# Fitting a helical minibinder to a charged surface

A surface rich in charged side chains is comfortable in water. To bind it, a protein must replace the water it displaces with well-placed polar partners while covering whatever nonpolar surface is available. That is the problem posed by this site on a DUF695 domain-containing protein from Cytophagales, where acids and bases mingle with leucines, isoleucines and tyrosines.

Target sequence: MSLISAKNFISLWKSVFNPDLLKEESLLSKYLNSNLWTHYIFKESDIINRIKETFDLRYRAEEYKIDAAFAPNKNLSEISSLVPSDEFFPPCYSIILEHENNIKDCWREMSKLTHYKARLKVLVCYKDYDESISEEGITNRYLKDFEAIVRESNTHYCENPETEYLMIIGQRNKEGLNWRIDSFSVK

The starting binder has 68 residues and meets the target with two helices and their connecting loop.

Starting sequence: NPKRARFRALRREYQELKARKNQMVADNPGRLDDPDVVRELLRIKREASRVGDRALDVHWELREEAAQ

Computed backbone of the complex, before any changes:
Amino acid sequence: MSLISAKNFISLWKSVFNPDLLKEESLLSKYLNSNLWTHYIFKESDIINRIKETFDLRYRAEEYKIDAAFAPNKNLSEISSLVPSDEFFPPCYSIILEHENNIKDCWREMSKLTHYKARLKVLVCYKDYDESISEEGITNRYLKDFEAIVRESNTHYCENPETEYLMIIGQRNKEGLNWRIDSFSVK
Amino acid sequence: NPKRARFRALRREYQELKARKNQMVADNPGRLDDPDVVRELLRIKREASRVGDRALDVHWELREEAAQ
């Protein structure tokens, strides 16, 4: 069991999704179809099970409009008799994850992450590499926009300064699917 | 403001490219691993990415102008 952190999540993510992933034609065709690729990530890959095992968390799919949420293994029915014991209703989330296939469309997911409490808030999105432009400059602008959204949210309601935001950007080129990583704390 | 009109036009073009890609997926059931289909999906995805990047550039220019 590892500590919940951006660093440990990154190591886990890269252990499941190596750069050669899209050399398999069936996976490349899924990558090109947003619905199939999202289904691959959450339902076919081992990532959900690896997150559960690595951090000792319980998985909640599509709860409260969050793509994937991971909670402590504690049911509120153990705390309050008002909570039905036949369902899992956790006290909080430890990790929340939003997956958006196109980086240009991820502003809704960025905003959504600011509305929920969690120790680690992860945004996974994609921007394929294009050697005809400065990918570093363009990607930095998307990262700055994410930070700006989070910081604007915190001028209205301060969240725990130890909360980590993690952006994972898949960048496909001729050599594979590479993961560009950035993380920051609210503080 | 002509940059604001340009930004809206680029956003429209981006959305049209996304819709074209989605339509191509819908029109080719069971053929998503066909090399010709994959090549065209890659082409559309790349074009949409470039249009989205241009929209981002214009948006940043607008923000810089408003901050002066």
């Amino acid at each position: 069991m590892s500590l919940i952190s951006a660093k440990n999540f990154i190591s886990l993510w890269k252990s499941v999704f190596n750069p050669d992933l899209l050399k398999e034609e069936s996976l490349l065709s899924k990558y090109l179809n947003s619905n199939l690729w999202t289904h691959y990530i959450f339902k076919e890959s081992d990532i959900i099970n690896r997150i559960k095992e690595t951090f000792d968390l319980r998985y909640r799919a599509e709860e409260y409009k969050i793509d994937a949420a991971f909670a402590p293994n504690k049911n509120l029915s153990e705390i309050s008799s008002l909570v039905p014991s036949d369902e899992f209703f956790p006290p909080c989330y430890s990790i929340i994850l939003e997956h958006e296939n196109n980086i240009k469309d991820c502003w809704r997911e960025m905003s959504k992450l600011t509305h929920y409490k969690a120790r680690l808030k992860v945004l996974v999105c994609y921007k394929d590499y294009d050697e005809s432009i400065s990918e570093e400059g363009i990607t930095n602008r998307y990262l700055k926009d994410f930070e700006a959204i989070v910081r604007e949210s915190n001028t209205h309601y301060c969240e725990n300064p130890e909360t980590e935001y993690l952006m994972i950007i898949g960048q496909r080129n001729k050599e594979g699917l590479n993961w560009r990583i950035d993380s920051f704390s609210v503080k | 403001n002509p940059k604001r009109a340009r930004f809206r036009a680029l956003r429209r073009e981006y959305q049209e490219l996304k819709a074209r890609k989605n339509q191509m997926v819908a029109d080719n059931p069971g053929r998503l691993d066909d090399p010709d289909v994959v090549r065209e999906l890659l082409r559309i995805k790349r074009e949409a990415s470039r249009v989205g990047d241009r929209a981002l550039d214009v948006h940043w220019e607008l923000r810089e102008e408003a901050a002066q």

All structures and binding changes described here are computational predictions, not laboratory measurements. Each mutant is built from and compared with the parent, the best design so far. Residues belong to the binder unless labelled as the target's.

## 1. K18T+L42F

The annotation for K18T+L42F is strongly affinity-reducing, as a prediction. In the parent, K18 on helix 1 forms a salt bridge with target D105, and L42 on helix 2 rests against target L32 and R172. Threonine removes a charge and phenylalanine adds bulk, but the mutant cannot be placed reliably, so the cause remains open. The parent stays.

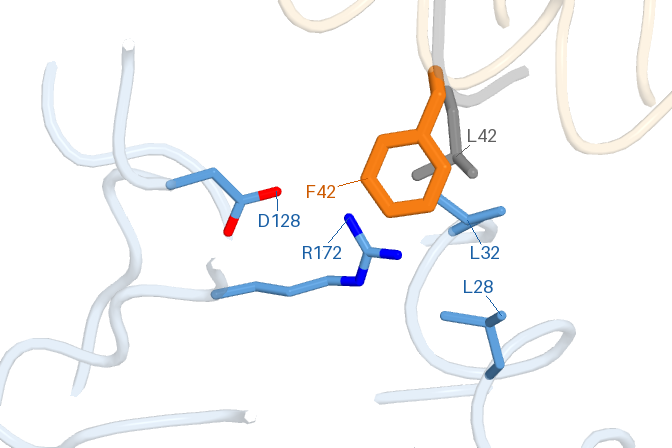
L42F beside target L28, L32, D128 and R172, with the old side chain gray, the new one orange and target residues blue. These views use one predicted model apiece and draw its polar contacts as dashes; only those that persist from model to model count as bonds in the text.

## 2. R46K+L56R

As for R46K+L56R, the mutant is predicted to bind much like the parent, which is retained. On helix 2, R46 bridges to target D130 and E131, whereas lysine only grazes the former. Arginine at 56 keeps leucine's contact with target Y142 but loses target R141. Neither original side chain appears essential.

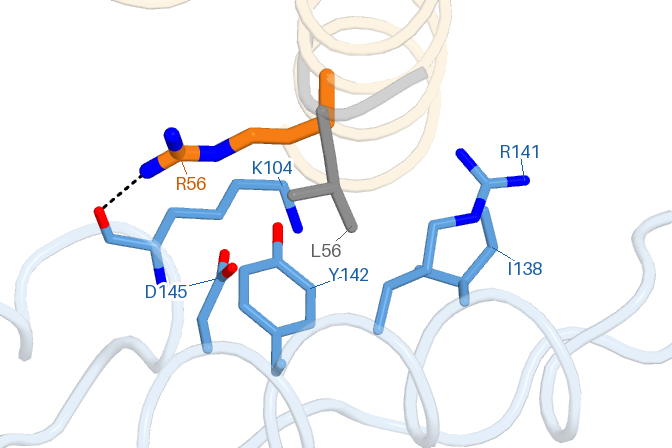
L56R among target K104, I138, R141, Y142 and D145.

## 3. L56D

It would seem that L56D leaves predicted affinity higher. Leucine lies against target R141 and Y142. Aspartate still touches that tyrosine, now hydrogen-bonds to it, and adds a salt bridge to target K104. A short acid probably suits this spot because it satisfies polar groups that leucine cannot. L56D is carried forward.

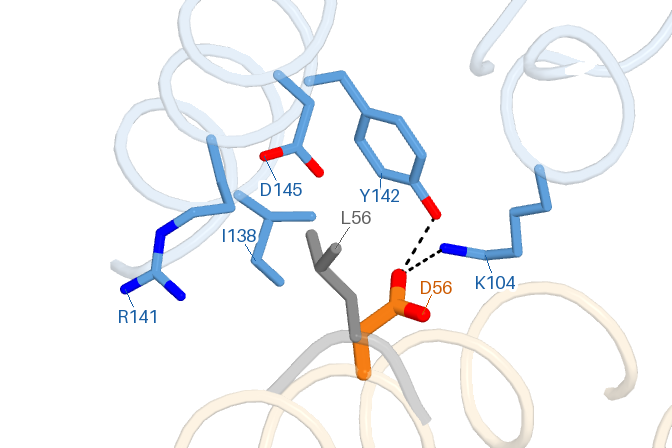
L56D with target K104, I138, R141, Y142 and D145.

## 4. K18H+D53W

The computed annotation for K18H+D53W is strongly affinity-reducing. Histidine loses K18's salt bridge to target D105. On helix 2, D53 pairs with target K104 and K127, despite lying near the acidic target E135. Tryptophan spreads over target K127, I133, E135 and I138 but offers no charge. The added packing may be poor compensation for the lost salt bridges, though neither substitution is tested alone.

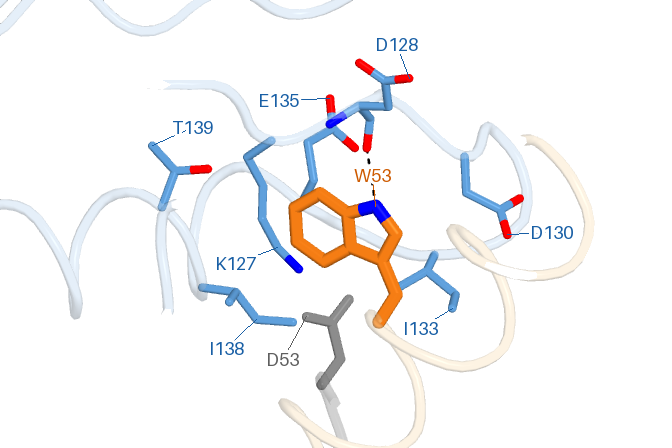
D53W near target K127, I133, E135 and I138.

## 5. L42V+S49P

With L42V+S49P, the binder is predicted to hold the target much more loosely. Valine shortens the side chain that meets target L32 and R172, while proline replaces a serine that skims target K104 and K127. No dependable bound arrangement emerges. Proline lacks a backbone hydrogen-bond donor and could distort helix 2, but valine may contribute too.

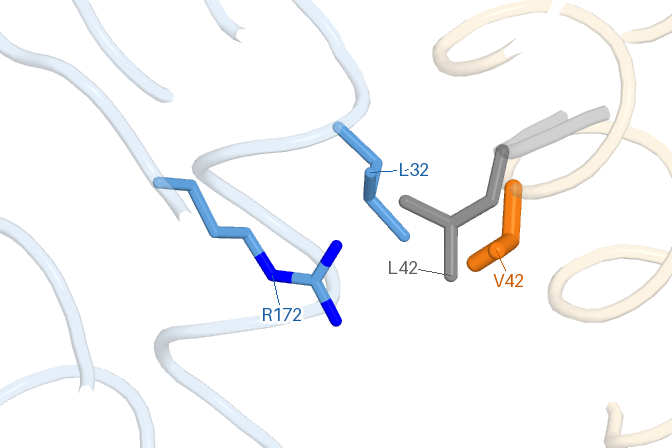
L42V beside target L32 and R172.

## 6. K21S+R63K

K21S+R63K appears to leave modelled affinity lower. On helix 1, serine trades K21's hydrogen bond to the backbone of target L32 for one to target N33. Late in helix 2, lysine fails to keep R63's salt bridge to target D145, perhaps for lack of reach. New contacts form around the loop, but Y14, K18 and D53 each lose one, suggesting a shifted binder.

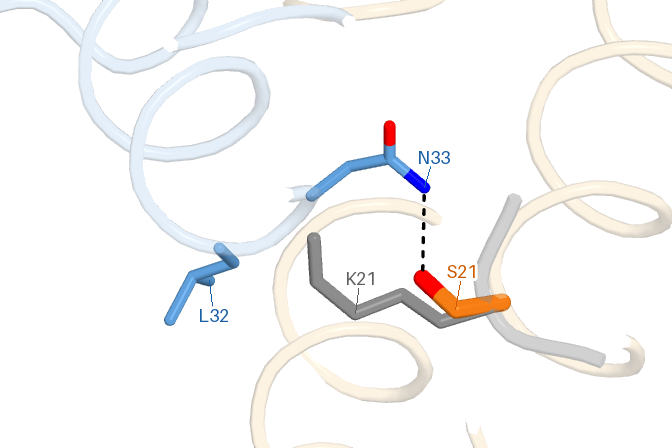
K21S near target L32 and N33, with the old binder laid onto the new pose.

## 7. Y14N+V25M

The prediction marks Y14N+V25M as affinity-reducing. Both positions lie on helix 1. Y14 hydrogen-bonds to target N102 and leans on target K104, while the smaller asparagine finds no lasting partner. Methionine touches target N33 as valine does, and K18's salt bridge disappears. The missing tyrosine is a plausible cause, although this pair cannot establish that.

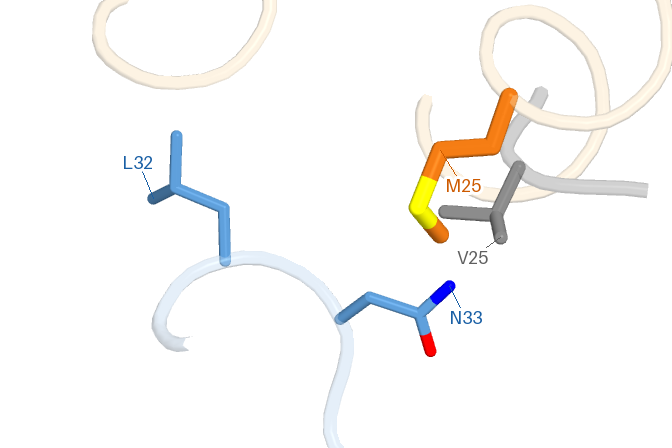
V25M next to target L32 and N33.

## 8. V25I+V38H

Regarding V25I+V38H, looser binding is expected. Isoleucine preserves the contact with target N33. Early in helix 2, histidine touches target L28 and L32, where the parent's valine meets only the first. The contacts do not explain the decline, though placing a polar ring against leucines may carry a cost.

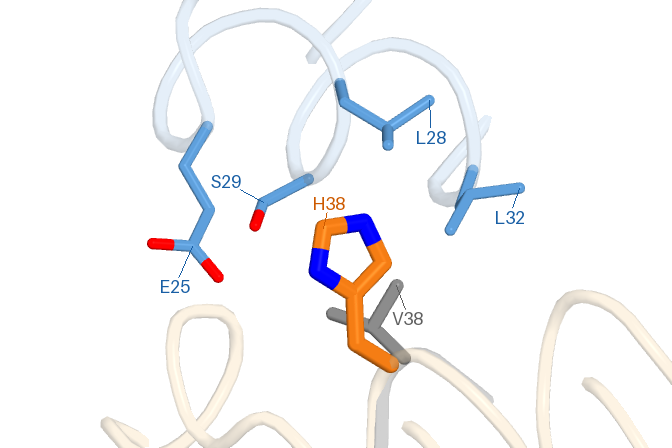
V38H among target E25, L28, S29 and L32.

## 9. V38S+D56I

It would seem that V38S+D56I leaves computed affinity far lower. Serine replaces a nonpolar partner for target L28, and isoleucine cannot reproduce D56's polar bonds to target K104 and Y142. Either loss could matter, but the mutant's position is too uncertain to reveal new contacts.

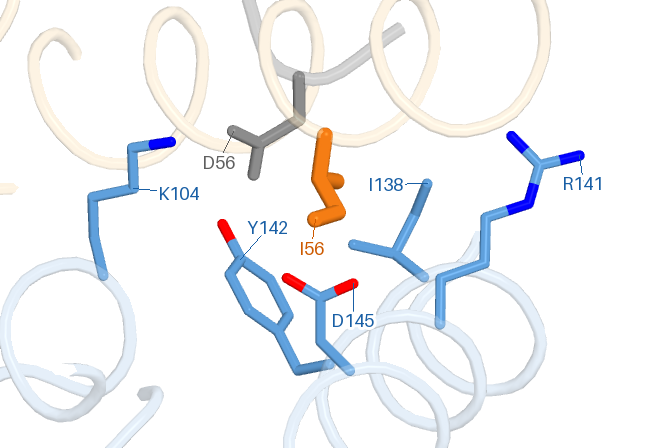
D56I with target K104, I138, R141, Y142 and D145.

## 10. K45R

The modelled annotation for K45R is affinity-neutral. This helix 2 position keeps its salt bridge to target D128, and arginine adds a hydrogen bond to target Y31 and packing against target Y31 and L32. Meanwhile, K18's salt bridge is lost. Extra local contacts need not bring a net gain, and the parent still carries only L56D.

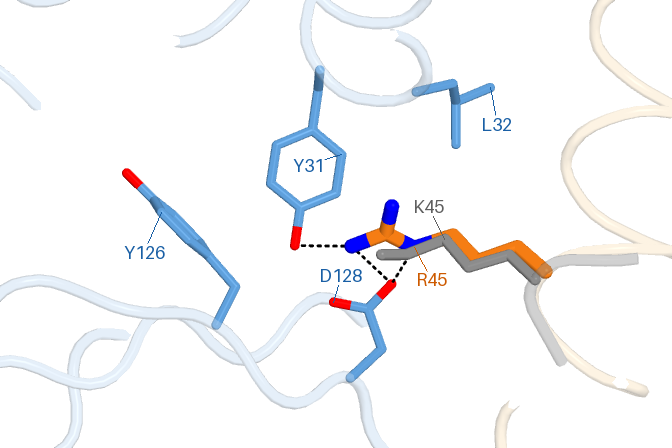
K45R beside target Y31, L32, Y126 and D128.

## 11. D56I+R63H

As for D56I+R63H, the mutant is predicted to bind far more loosely. Isoleucine removes the acid facing target K104 and Y142. Histidine, shorter than arginine and usually neutral, is an unlikely replacement in the salt bridge to target D145. Without a trustworthy structure, these remain chemical inferences.

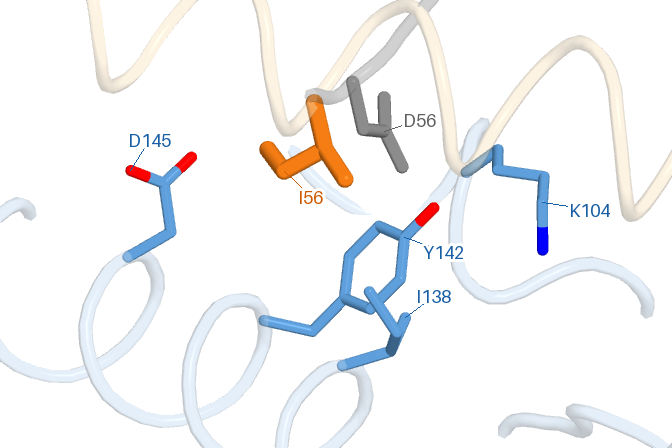
D56I near target K104, I138, Y142 and D145.

## 12. K21Y+S49Q

K21Y+S49Q appears to leave predicted affinity much higher. Tyrosine preserves the hydrogen bond to the backbone of target L32. Glutamine reaches where serine scarcely does, lying against target K127 and hydrogen-bonding to the backbone of target D128. Elsewhere, binder L32 meets target S29, W60 bonds to target D145 and E64 pairs with target R141, while V38 leaves target L28.

Filling the gap at 49 is an attractive explanation, but the two effects cannot be separated. Both substitutions join the parent.

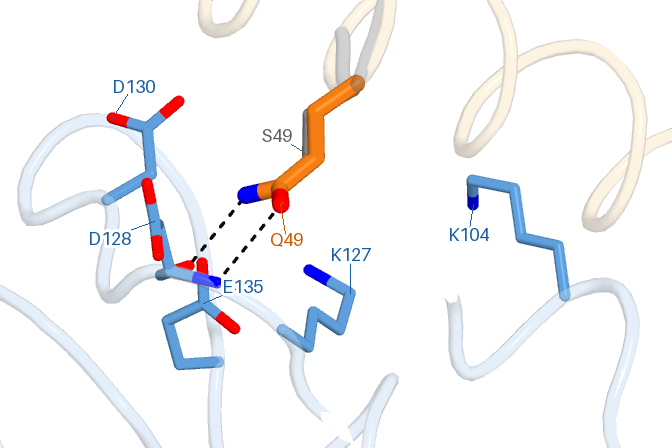
S49Q among target K104, K127, D128, D130 and E135.

## 13. Y21L+V38L

The prediction labels Y21L+V38L strongly affinity-reducing. Leucine at 21 has no hydroxyl to bond with the backbone of target L32 and only brushes that residue. Position 38 moves from target L32 to target E25, L28 and S29, while the binder's loop loses its hold on target S29. Lost hydrogen bonding, crowding near the loop, or both may be responsible.

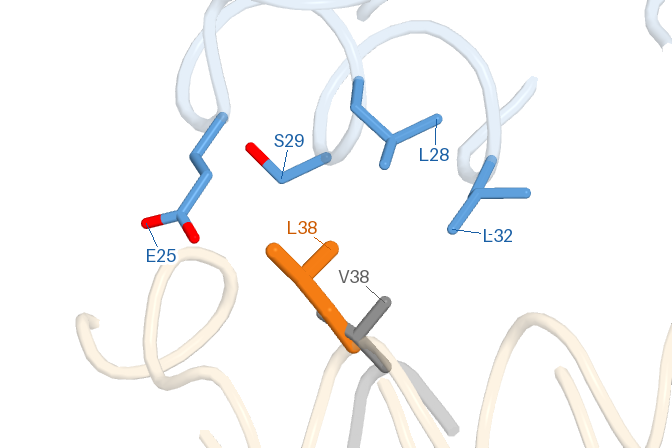
V38L beside target E25, L28, S29 and L32.

## 14. L32G+D33E

With L32G+D33E in the loop, tighter binding is predicted. Glycine gives up leucine's packing and backbone hydrogen bond with target S29. Glutamate settles against target E25 and S26, whereas aspartate only grazes target S29. Farther away, W60 gains target I138 and E64 loses its salt bridge.

These contacts do not readily explain the gain, especially with two acids close together. A more flexible loop might let the helices seat better. Both substitutions are carried forward.

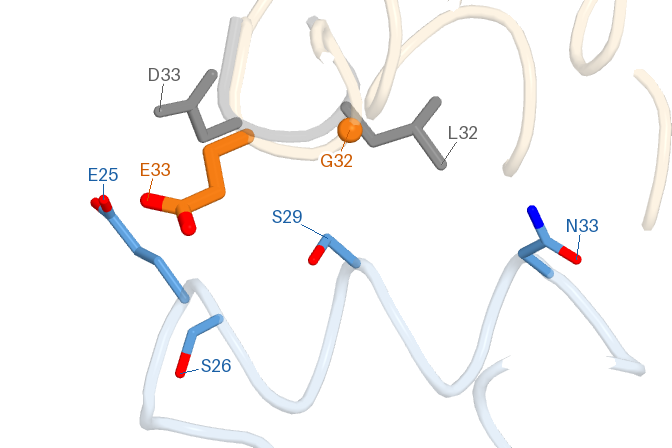
L32G+D33E with target E25, S26, S29 and N33.

## 15. Y14N

It would seem that Y14N leaves modelled affinity far lower. Asparagine loses the hydrogen bond to target N102 and hardly reaches target K104. D56's packing against target Y142 and W60's bond to target D145 also disappear. Tested alone this time, the substitution suggests that tyrosine's reach and ring help support the wider interface.

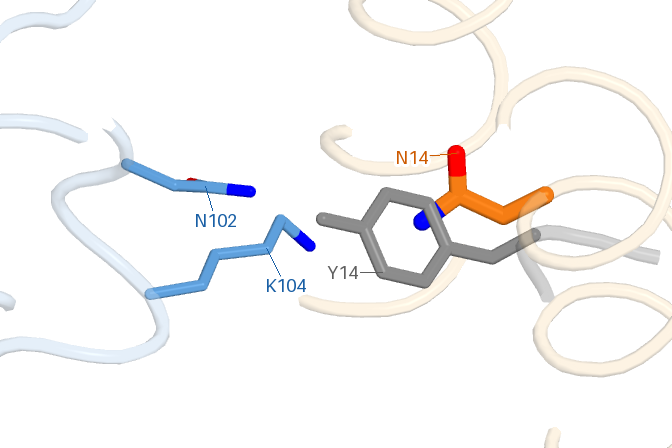
Y14N beside target N102 and K104.

## 16. Y14F+D56E

The computed annotation for Y14F+D56E is strongly affinity-reducing. Phenylalanine still rests on target K104 but lacks the hydroxyl for target N102. Glutamate keeps the salt bridge to target K104 but loses target Y142, and Q49, D53 and W60 also shed contacts. Each conservative change removes a hydrogen bond, so either could be costly.

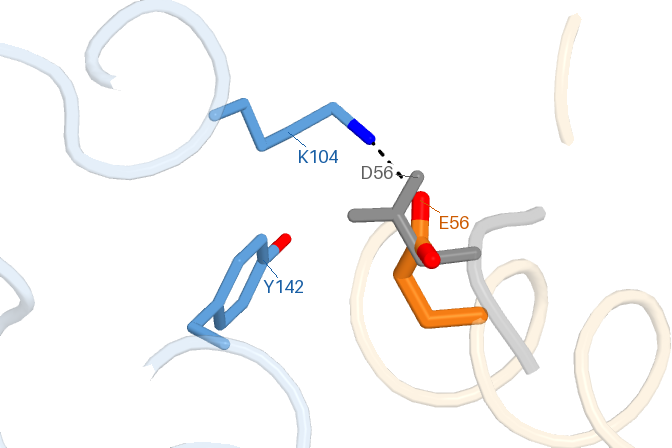
D56E next to target K104 and Y142.

## What this target wants

The best design is mutant 14, which carries K21Y+L32G+D33E+S49Q+L56D. It has a confidently modelled interface and is predicted to bind much more tightly than the starting binder.

Final sequence: NPKRARFRALRREYQELKARYNQMVADNPGRGEDPDVVRELLRIKREAQRVGDRADDVHWELREEAAQ

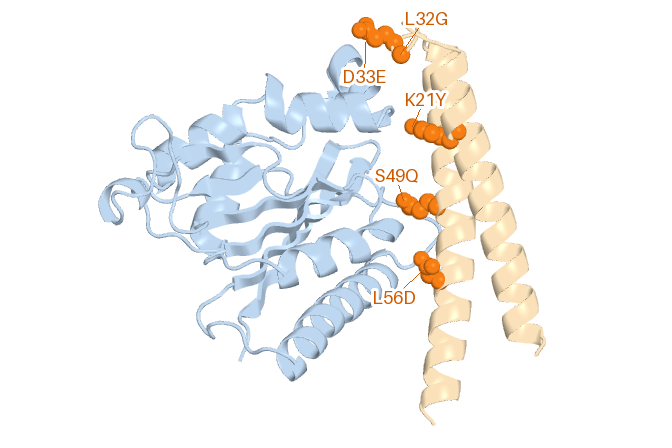
The whole final complex, with the target pale blue, the binder pale orange and side chains that differ from the start as orange spheres.

The predictions favor complementary charges along helix 2. Acids at 53, 56 and 57 face target K104, K127 and R141, while K45, R50 and R63 pair with target D128, D130 and D145, respectively. Aspartate at 56 has the most direct support, and it also hydrogen-bonds to target Y142. Position 45 accepts lysine or arginine.

They also favor side chains long enough to reach specific hydrogen-bond partners: tyrosine at 14 for target N102 and, as a pair, Y21 and Q49 for the target's backbone. Nonpolar contact comes from V38, L41 and L42 around target L32, and from W60 against target I138, R141 and Y142. In the loop, G32 and E33 are favored together.

The clearest change to avoid is shrinking Y14 to asparagine. Paired substitutions give less direct warnings against proline at 49, tryptophan at 53, isoleucine or glutamate at 56, serine or leucine at 21, and the replacements tried for K18, V38, L42 and R63. On this surface, predicted affinity seems to depend more on placing polar groups precisely than on adding contacts.